The target is a cold-shock protein from unclassified Deltaproteobacteria.

Target sequence: MSKRVGRIRWFNAQKGYGFVLEDGQEDDIFLHYSAIQSPGYKVLEQGQRVVFWLEATDKGPVAHDVVPIEED

Starting nanobody (VHH), numbered sequentially along the chain: QVQLQESGGGLVQAGGSLRLSCAASEHLDSFSALGWFRQAPGKEREFVAAIDIDPGNTYYADSVKGRFTISRDNAKRTQYLQMSSLKPEDTAVYYCAAVDYTDYGGYYDYRRYWGQGTQVTVSS

A model of the two together, with the target as the first chain:
């Protein structure tokens, strides 16, 4: 299973949650701030490019091990 | 049990406007976010708009930015999607959505609720 690539759809920094859109997909994926693997802070801006694992849960897919990356 | 009910769909000429409504069975402040998605025949459901309840920021798909506005009326337990400058490409079943998110300090829970959909058809 390979990591997925996508962008932050939106993120509510006050509440610590948001959604990721995987490249080439239409539906977003739930993201909790605790899944963010970034030194220093756990807040991402809309449009931020990320790599992540998709974790299946009983409530649907969530993003896991989310790492911000630079544009190509 | 959370229930969402869309209304206001219909047939409209290109360039026209419609306002969709979505009534909720609960106060809107009990949710963390509200939103709209749409699904055209033969396509996957796609994001249209969202509003986070606190602080109230709005977000839009690029394809609708500048033409659609999401809003809410807490007293009526209703969210709205104001659509203007409609194009045939906006033809779809529109679904309202709500997100319930709770952080327990050591773990979290979330749930997304969906309405049943309302048809919007934009004729050329």
């Amino acid at each position: 299973m390979s990591k997925r690539v996508g962008r932050i759809r939106w993120f509510n920094a006050q509440k610590g949650y948001g959604f990721v859109l995987e490249d080439g997909q239409e539906d977003d994926i739930f993201l909790h701030y605790s899944a963010i693997q970034s030194p220093g802070y756990k807040v991402l801006e809309q449009g931020q490019r990320v790599v992540f694992w998709l974790e299946a849960t009983d409530k649907g897919p969530v993003a896991h091990d989310v790492v911000p990356i630079e544009e190509d | 049990q959370v229930q969402l009910q869309e209304s206001g769909g219909g047939l409209v000429q290109a360039g026209g406007s419609l306002r969709l409504s979505c009534a909720a069975s609960e106060h809107l402040d009990s949710f963390s976010a509200l939103g709209w998605f749409r699904q055209a025949p033969g396509k996957e459901r796609e994001f249209v708009a969202a509003i986070d309840i606190d602080p109230g920021n709005t977000y839009y798909a690029d394809s609708v930015k500048g033409r659609f506005t999401i809003s809410r009326d807490n007293a009526k337990r209703t969210q709205y999607l104001q659509m203007s400058s409609l194009k045939p490409e906006d033809t779809a079943v529109y679904y309202c959505a709500a997100v319930d998110y709770t952080d327990y300090g050591g773990y979290y829970d979330y749930r997304r609720y969906w309405g049943q959909g309302t048809q919007v058809t934009v004729s050329s």

All structures here were computed rather than measured, so every effect on binding should be read as a prediction.

Round 1 made the changes Y101H and R111K in the binder's CDR3, and predicted affinity fell sharply. Y101 had rested against the target's K15, Y17, F30 and H32, with hydrogen bonds to H32 and the K15 backbone, whereas R111 had no stable partner. The variant could not be placed reliably on the target. The smaller, more polar histidine may have covered this aromatic patch poorly, although the two changes were not separated.

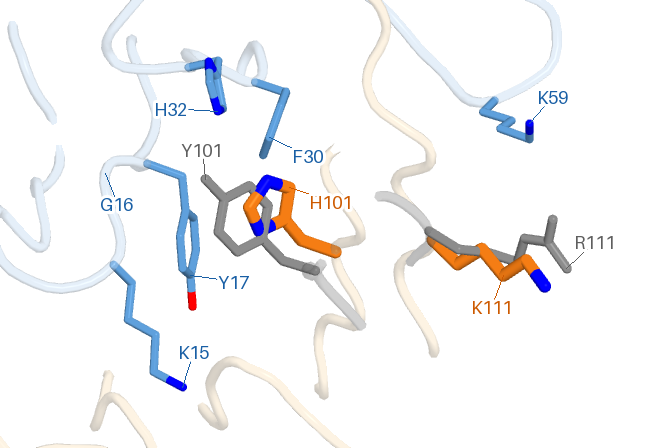
Y101H and R111K near target K15, Y17, F30, H32 and K59, with old side chains in gray, new ones in orange and target residues in blue. Each close-up shows one of several predicted models, with close polar atoms joined by dashes; the discussion ignores those that don't recur across predictions.

Round 2 tried Y59D and Y101R on the starting design, and the modelled interaction became much weaker. In CDR2, Y59 had lain against target W10 and Q46, so both changes put a charge where an aromatic ring had met aromatic target residues. That probably cost nonpolar contact, but no dependable model of the complex emerged to confirm it.

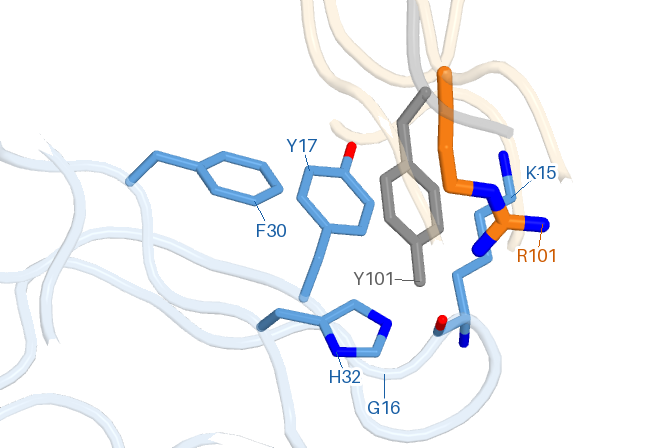
Y101R, laid onto the earlier design's pose, beside target K15, Y17, F30 and H32.

In round 3, A50V in CDR2 left predicted binding essentially unchanged. Valine touched target W10 just as alanine had. Elsewhere, binder D52 gained contact with W10 and a hydrogen bond to target N12, while framework R45 lost its salt bridge to target D27. There seemed to be room for a slightly larger side chain, with no net benefit, and the starting design remained the current lead.

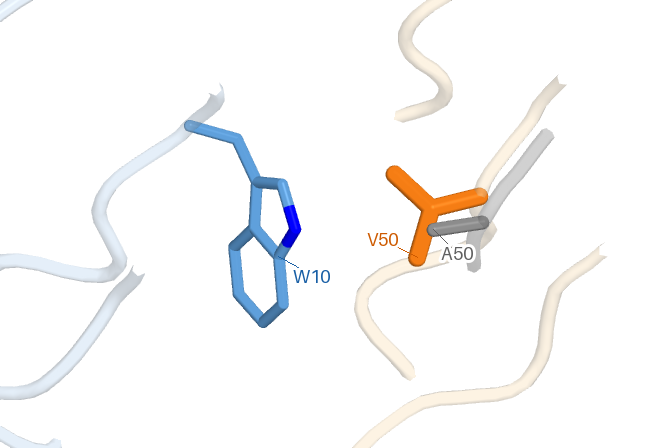
A50V next to target W10.

Round 4 combined A33L with Y101F, and predicted binding was reduced. The small A33 in CDR1 had sat against target W10, where a leucine might have been crowded. Phenylalanine kept the ring at position 101 and removed only its hydroxyl. With the variant's placement uncertain, neither change could be assigned the loss from this round alone.

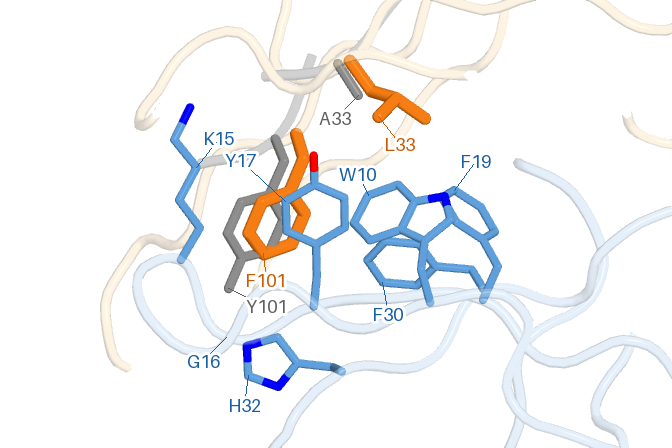
A33L and Y101F among target W10, Y17, F19, F30 and H32.

With Y110A and R112M in round 5, predicted affinity fell. Both positions lie in CDR3: Y110 had contacted target F30, and R112 had lain against F19 while forming a salt bridge with D28. Alanine removed a ring and methionine removed a charge. Either could have mattered, and the modelled complex was too uncertain to distinguish them.

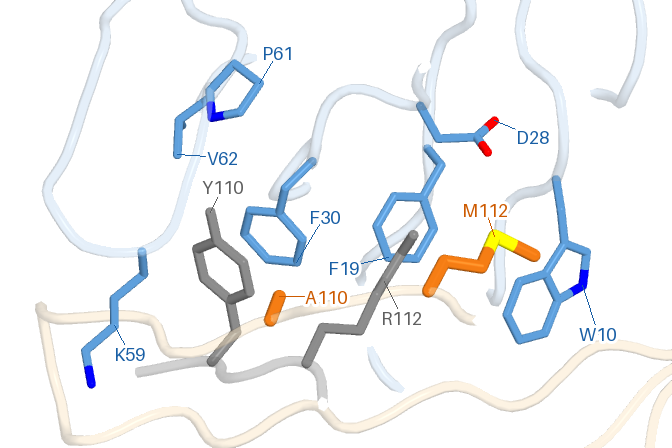
Y110A and R112M with target W10, F19, D28, F30 and K59.

Round 6 paired Y101F with D109Q, and predicted affinity held about level. F101 kept contact with target Y17, F30 and H32 but lost the tyrosine's hydrogen bonds and its contact with K15. Q109, also in CDR3, gave up the salt bridge to target K59, while binder P55 gained contact with target Q14. The ring at 101 therefore appeared to matter more than these polar links, which also cast suspicion on A33L in round 4. Neither change was kept.

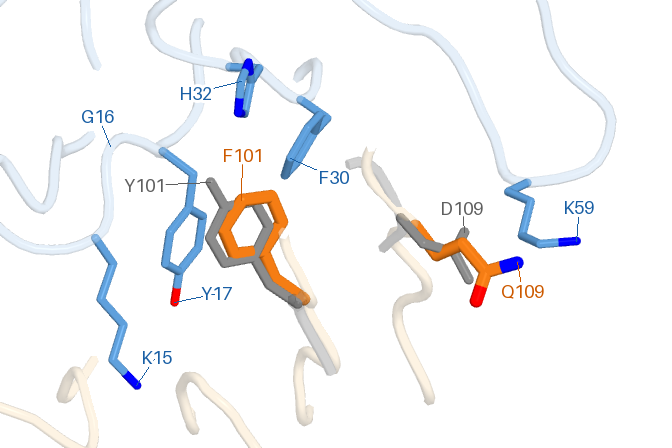
Y101F and D109Q near target K15, Y17, F30, H32 and K59.

Round 7 introduced S32Q and R112W, and predicted binding was greatly reduced. S32 in CDR1 had fitted closely against target Y17, making a hydrogen bond through its backbone, and the longer glutamine may not have suited that space. Tryptophan at 112 could not preserve the salt bridge to target D28. No trustworthy arrangement of the complex was found, so the cause stayed open.

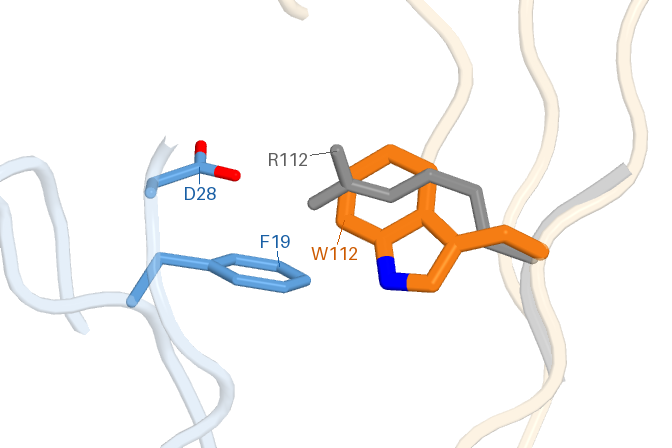
R112W, superimposed on the earlier design's pose, with target F19 and D28.

Round 8 brought A50V together with Y110W, and the modelled interaction got stronger. V50 still touched target W10, and the salt bridge from binder R45 to target D27 was again lost. Where Y110 had reached only target F30, W110 spread across F19, F30, K59 and G60. Since A50V alone had been neutral, the gain most likely came from the larger indole ring covering more of the target's exposed aromatic face. This variant became the current lead, carrying both changes forward.

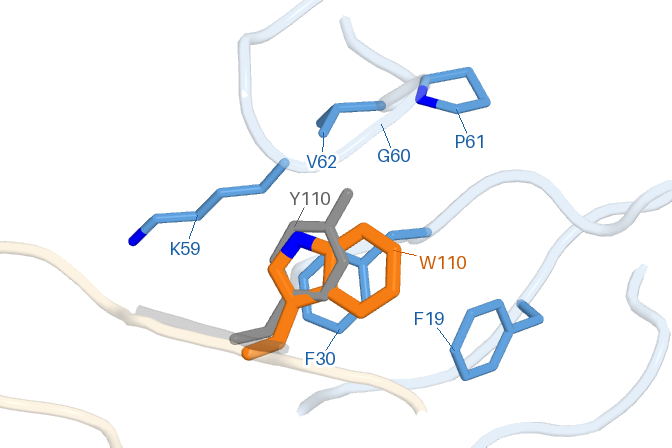
Y110W beside target F19, F30, K59, G60 and V62.

In round 9, Y108F in CDR3 made no appreciable difference to predicted affinity. Phenylalanine lay against target F30 and H32 as tyrosine had, suggesting that the ring supplied the useful contact and the hydroxyl added little. The current lead kept Y108.

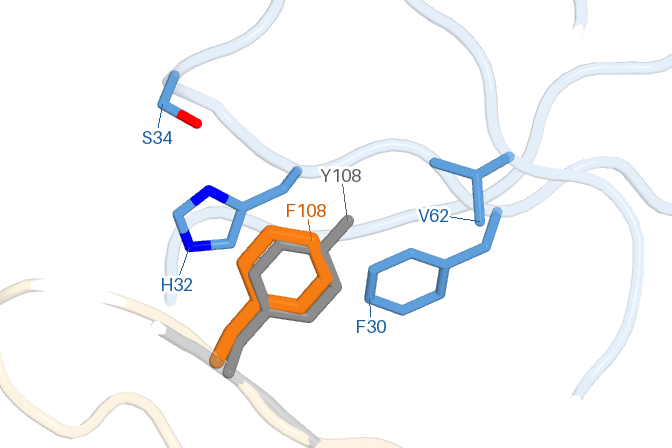
Y108F with target F30, H32, S34 and V62.

Round 10 made the changes D54E and R112W, and predicted affinity rose. In CDR2, E54 retained the backbone hydrogen bond to target N12 and, with its longer side chain, added a hydrogen bond to Q14. W112 traded the salt bridge with target D28 for contact with W10 while staying against F19. Binder Y59 also gained a hydrogen bond to the target's F11 backbone, and W110 reached target V62. In exchange, binder A33 and F37 lost touch with W10 and D28 respectively, and Y101 lost its bond to the K15 backbone.

Both changes entered the current lead. Longer polar reach and added aromatic contact were each plausible contributors, but neither was isolated. The result also made S32Q the likelier problem in round 7, although the surrounding sequence had changed since then.

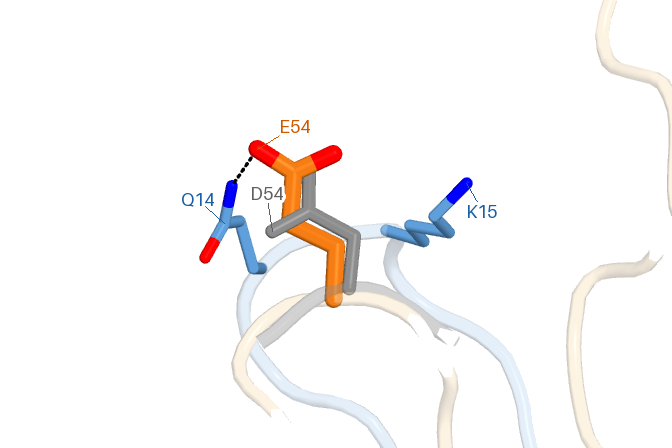
D54E next to target Q14 and K15.

Round 11 tested W110F, and the modelled interaction weakened. Phenylalanine still met target F30, K59 and V62 but no longer reached F19. The original tyrosine had also missed F19, which supported the idea that this position needed the span of a fused ring to cover both target phenylalanines. W110 stayed.

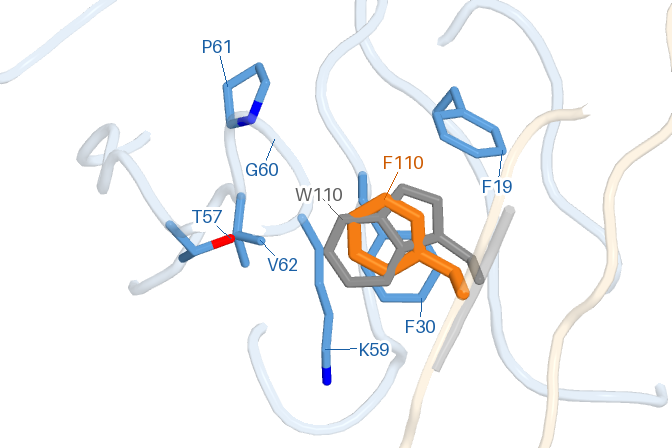
W110F among target F19, F30, K59 and V62.

When round 12 combined Y59L and D109E, predicted affinity dropped steeply. Leucine preserved contact with target W10 and Q46, but lacked a hydroxyl to bond to the F11 backbone. E109 kept its negative charge yet only grazed target K59, and the salt bridge disappeared. Losing that bridge had been tolerated in round 6, so Y59L was the more likely cause, though a poor fit of the longer glutamate could not be excluded.

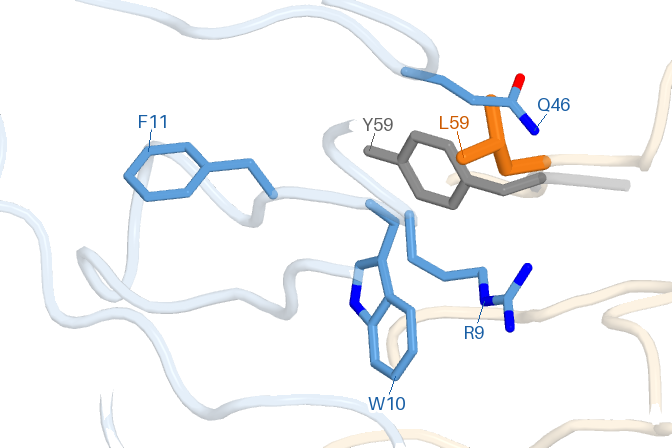
Y59L near target R9, W10, F11 and Q46.

Round 13 tried P55L with Y108S and gave a far weaker modelled interaction. P55 in CDR2 had touched target Q14, while Y108 had covered F30 and H32 and made a backbone hydrogen bond to K59. Serine removed the ring that phenylalanine had preserved in round 9, and replacing proline may have loosened CDR2. Both explanations remained tentative because the variant had no well-defined position on the target.

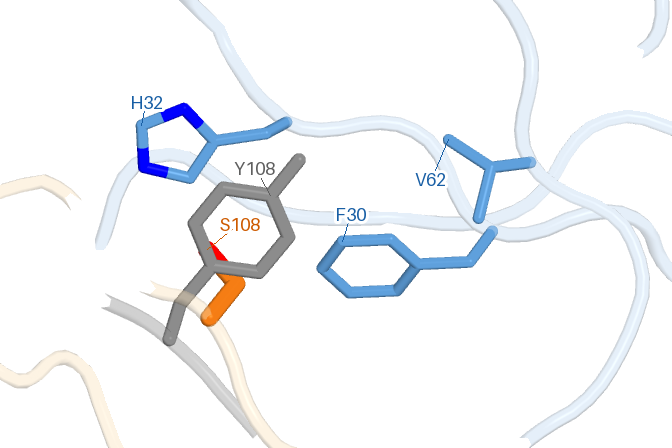
Y108S beside target F30, H32 and V62.

Round 14 made Y101F by itself, and predicted binding was effectively unchanged. The hydrogen bond to target H32 vanished, but the ring stayed against Y17, F30 and H32. This isolated what round 6 had suggested, that the hydroxyl was dispensable. The current lead retained tyrosine.

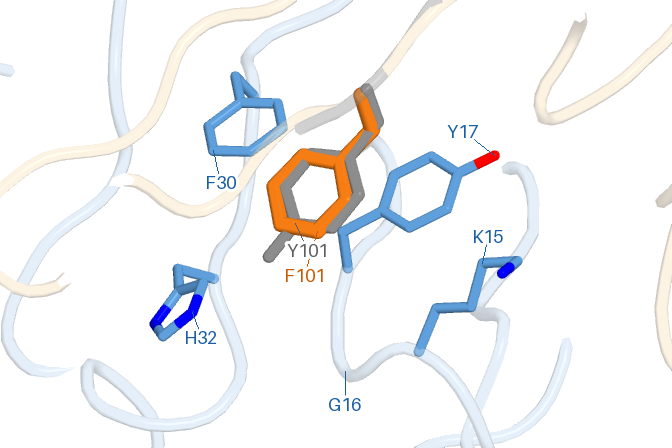
Y101F with target K15, Y17, F30 and H32.

In round 15, D52A and Y108A lowered predicted affinity by a wide margin. D52 in CDR2 had contacted target N12, and Y108 had lain over F30 and H32. The new contacts could not be modelled with confidence. Both variants lacking a ring at 108 had now fared badly, consistent with a need for an aromatic residue there, but each also carried a CDR2 change that could have contributed.

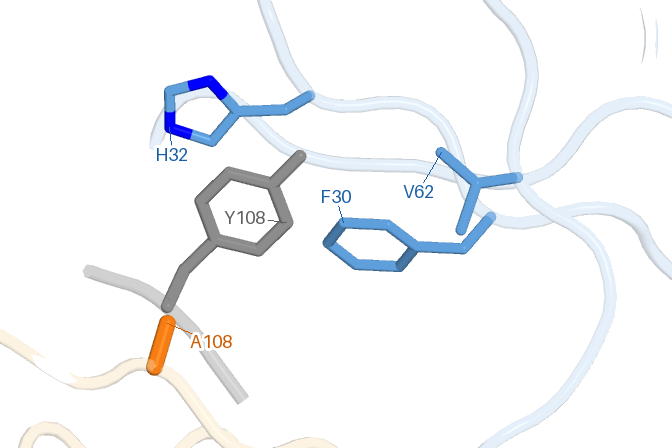
Y108A, laid onto the earlier design's pose, near target F30, H32 and V62.

Round 16 introduced V99L in CDR3, and predicted binding improved. Valine had contacted target W10 and F19, and leucine kept both while extending to Y17. Binder A33 and framework F47 also gained contact with W10, although S32 no longer rested against Y17. The extra carbon probably filled the space among the target's rings more completely without introducing a polar group. V99L joined the current lead.

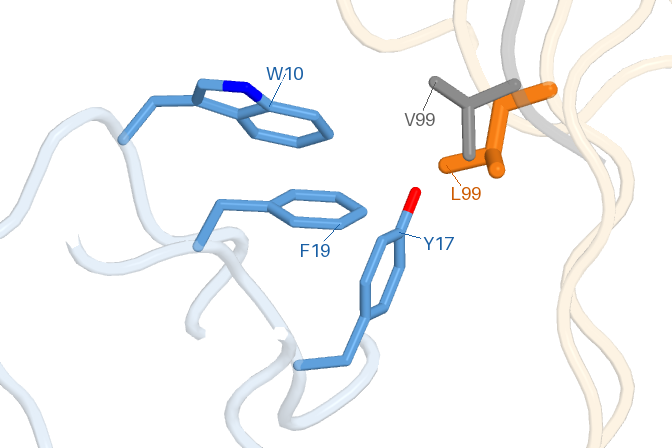
V99L among target W10, Y17 and F19.

Round 17 applied Y101F to this new lead, and the modelled interaction stayed about as strong. Tyrosine had touched target Y17 and F30 and hydrogen-bonded to H32, whereas phenylalanine met each through its ring alone. Once more the two aromatic residues appeared interchangeable, and the change was not adopted.

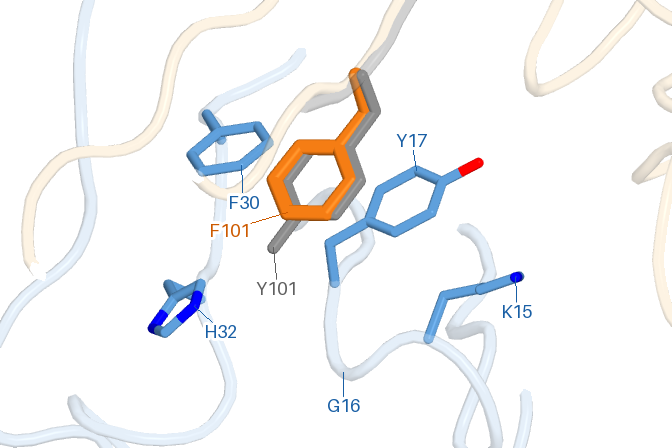
Y101F beside target K15, G16, Y17, F30 and H32.

The best design overall was the one from round 16, carrying A50V, D54E, V99L, Y110W and R112W. Its predicted binding was much better than that of the starting design, and its interface was modelled with moderate confidence.

Final sequence: QVQLQESGGGLVQAGGSLRLSCAASEHLDSFSALGWFRQAPGKEREFVAVIDIEPGNTYYADSVKGRFTISRDNAKRTQYLQMSSLKPEDTAVYYCAALDYTDYGGYYDWRWYWGQGTQVTVSS

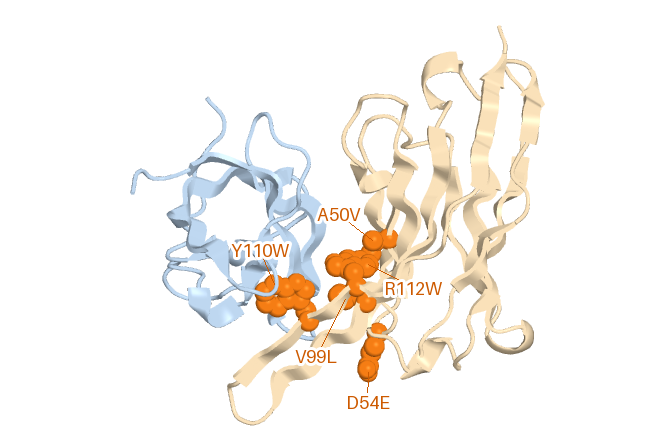
The whole final complex, with the target in pale blue, the binder in pale orange and the side chains that differ from the start as orange spheres.

Taken together, the predictions favored a binder that covered the target's exposed W10, Y17, F19, F30 and H32 with aromatic and other nonpolar side chains, mostly from CDR3. The clearest preferences were for tryptophan at binder position 110, spanning F19 and F30, and leucine at 99, reaching W10, Y17 and F19. Positions 101 and 108 accepted either tyrosine or phenylalanine, and position 50 either alanine or valine. Tryptophan at 112 and glutamate at 54 were favored as a pair, the former against target W10 and F19 and the latter, in the final model, bonded to N12, Q14 and K15. Tyrosine at 59 appeared worth keeping for its contact with W10 and its hydrogen bond to the F11 backbone.

The predictions disfavored shrinking the ring at 110. On the less direct evidence of paired changes, they also argued against histidine or arginine at 101, small residues at 108, aspartate or leucine at 59, and bulkier side chains at 32 and 33. The salt bridges to target D27, D28 and K59 could each be lost in some variant without a fall in predicted affinity, so the models favored close, well-sized coverage of the aromatic face over preserving any one charge pair.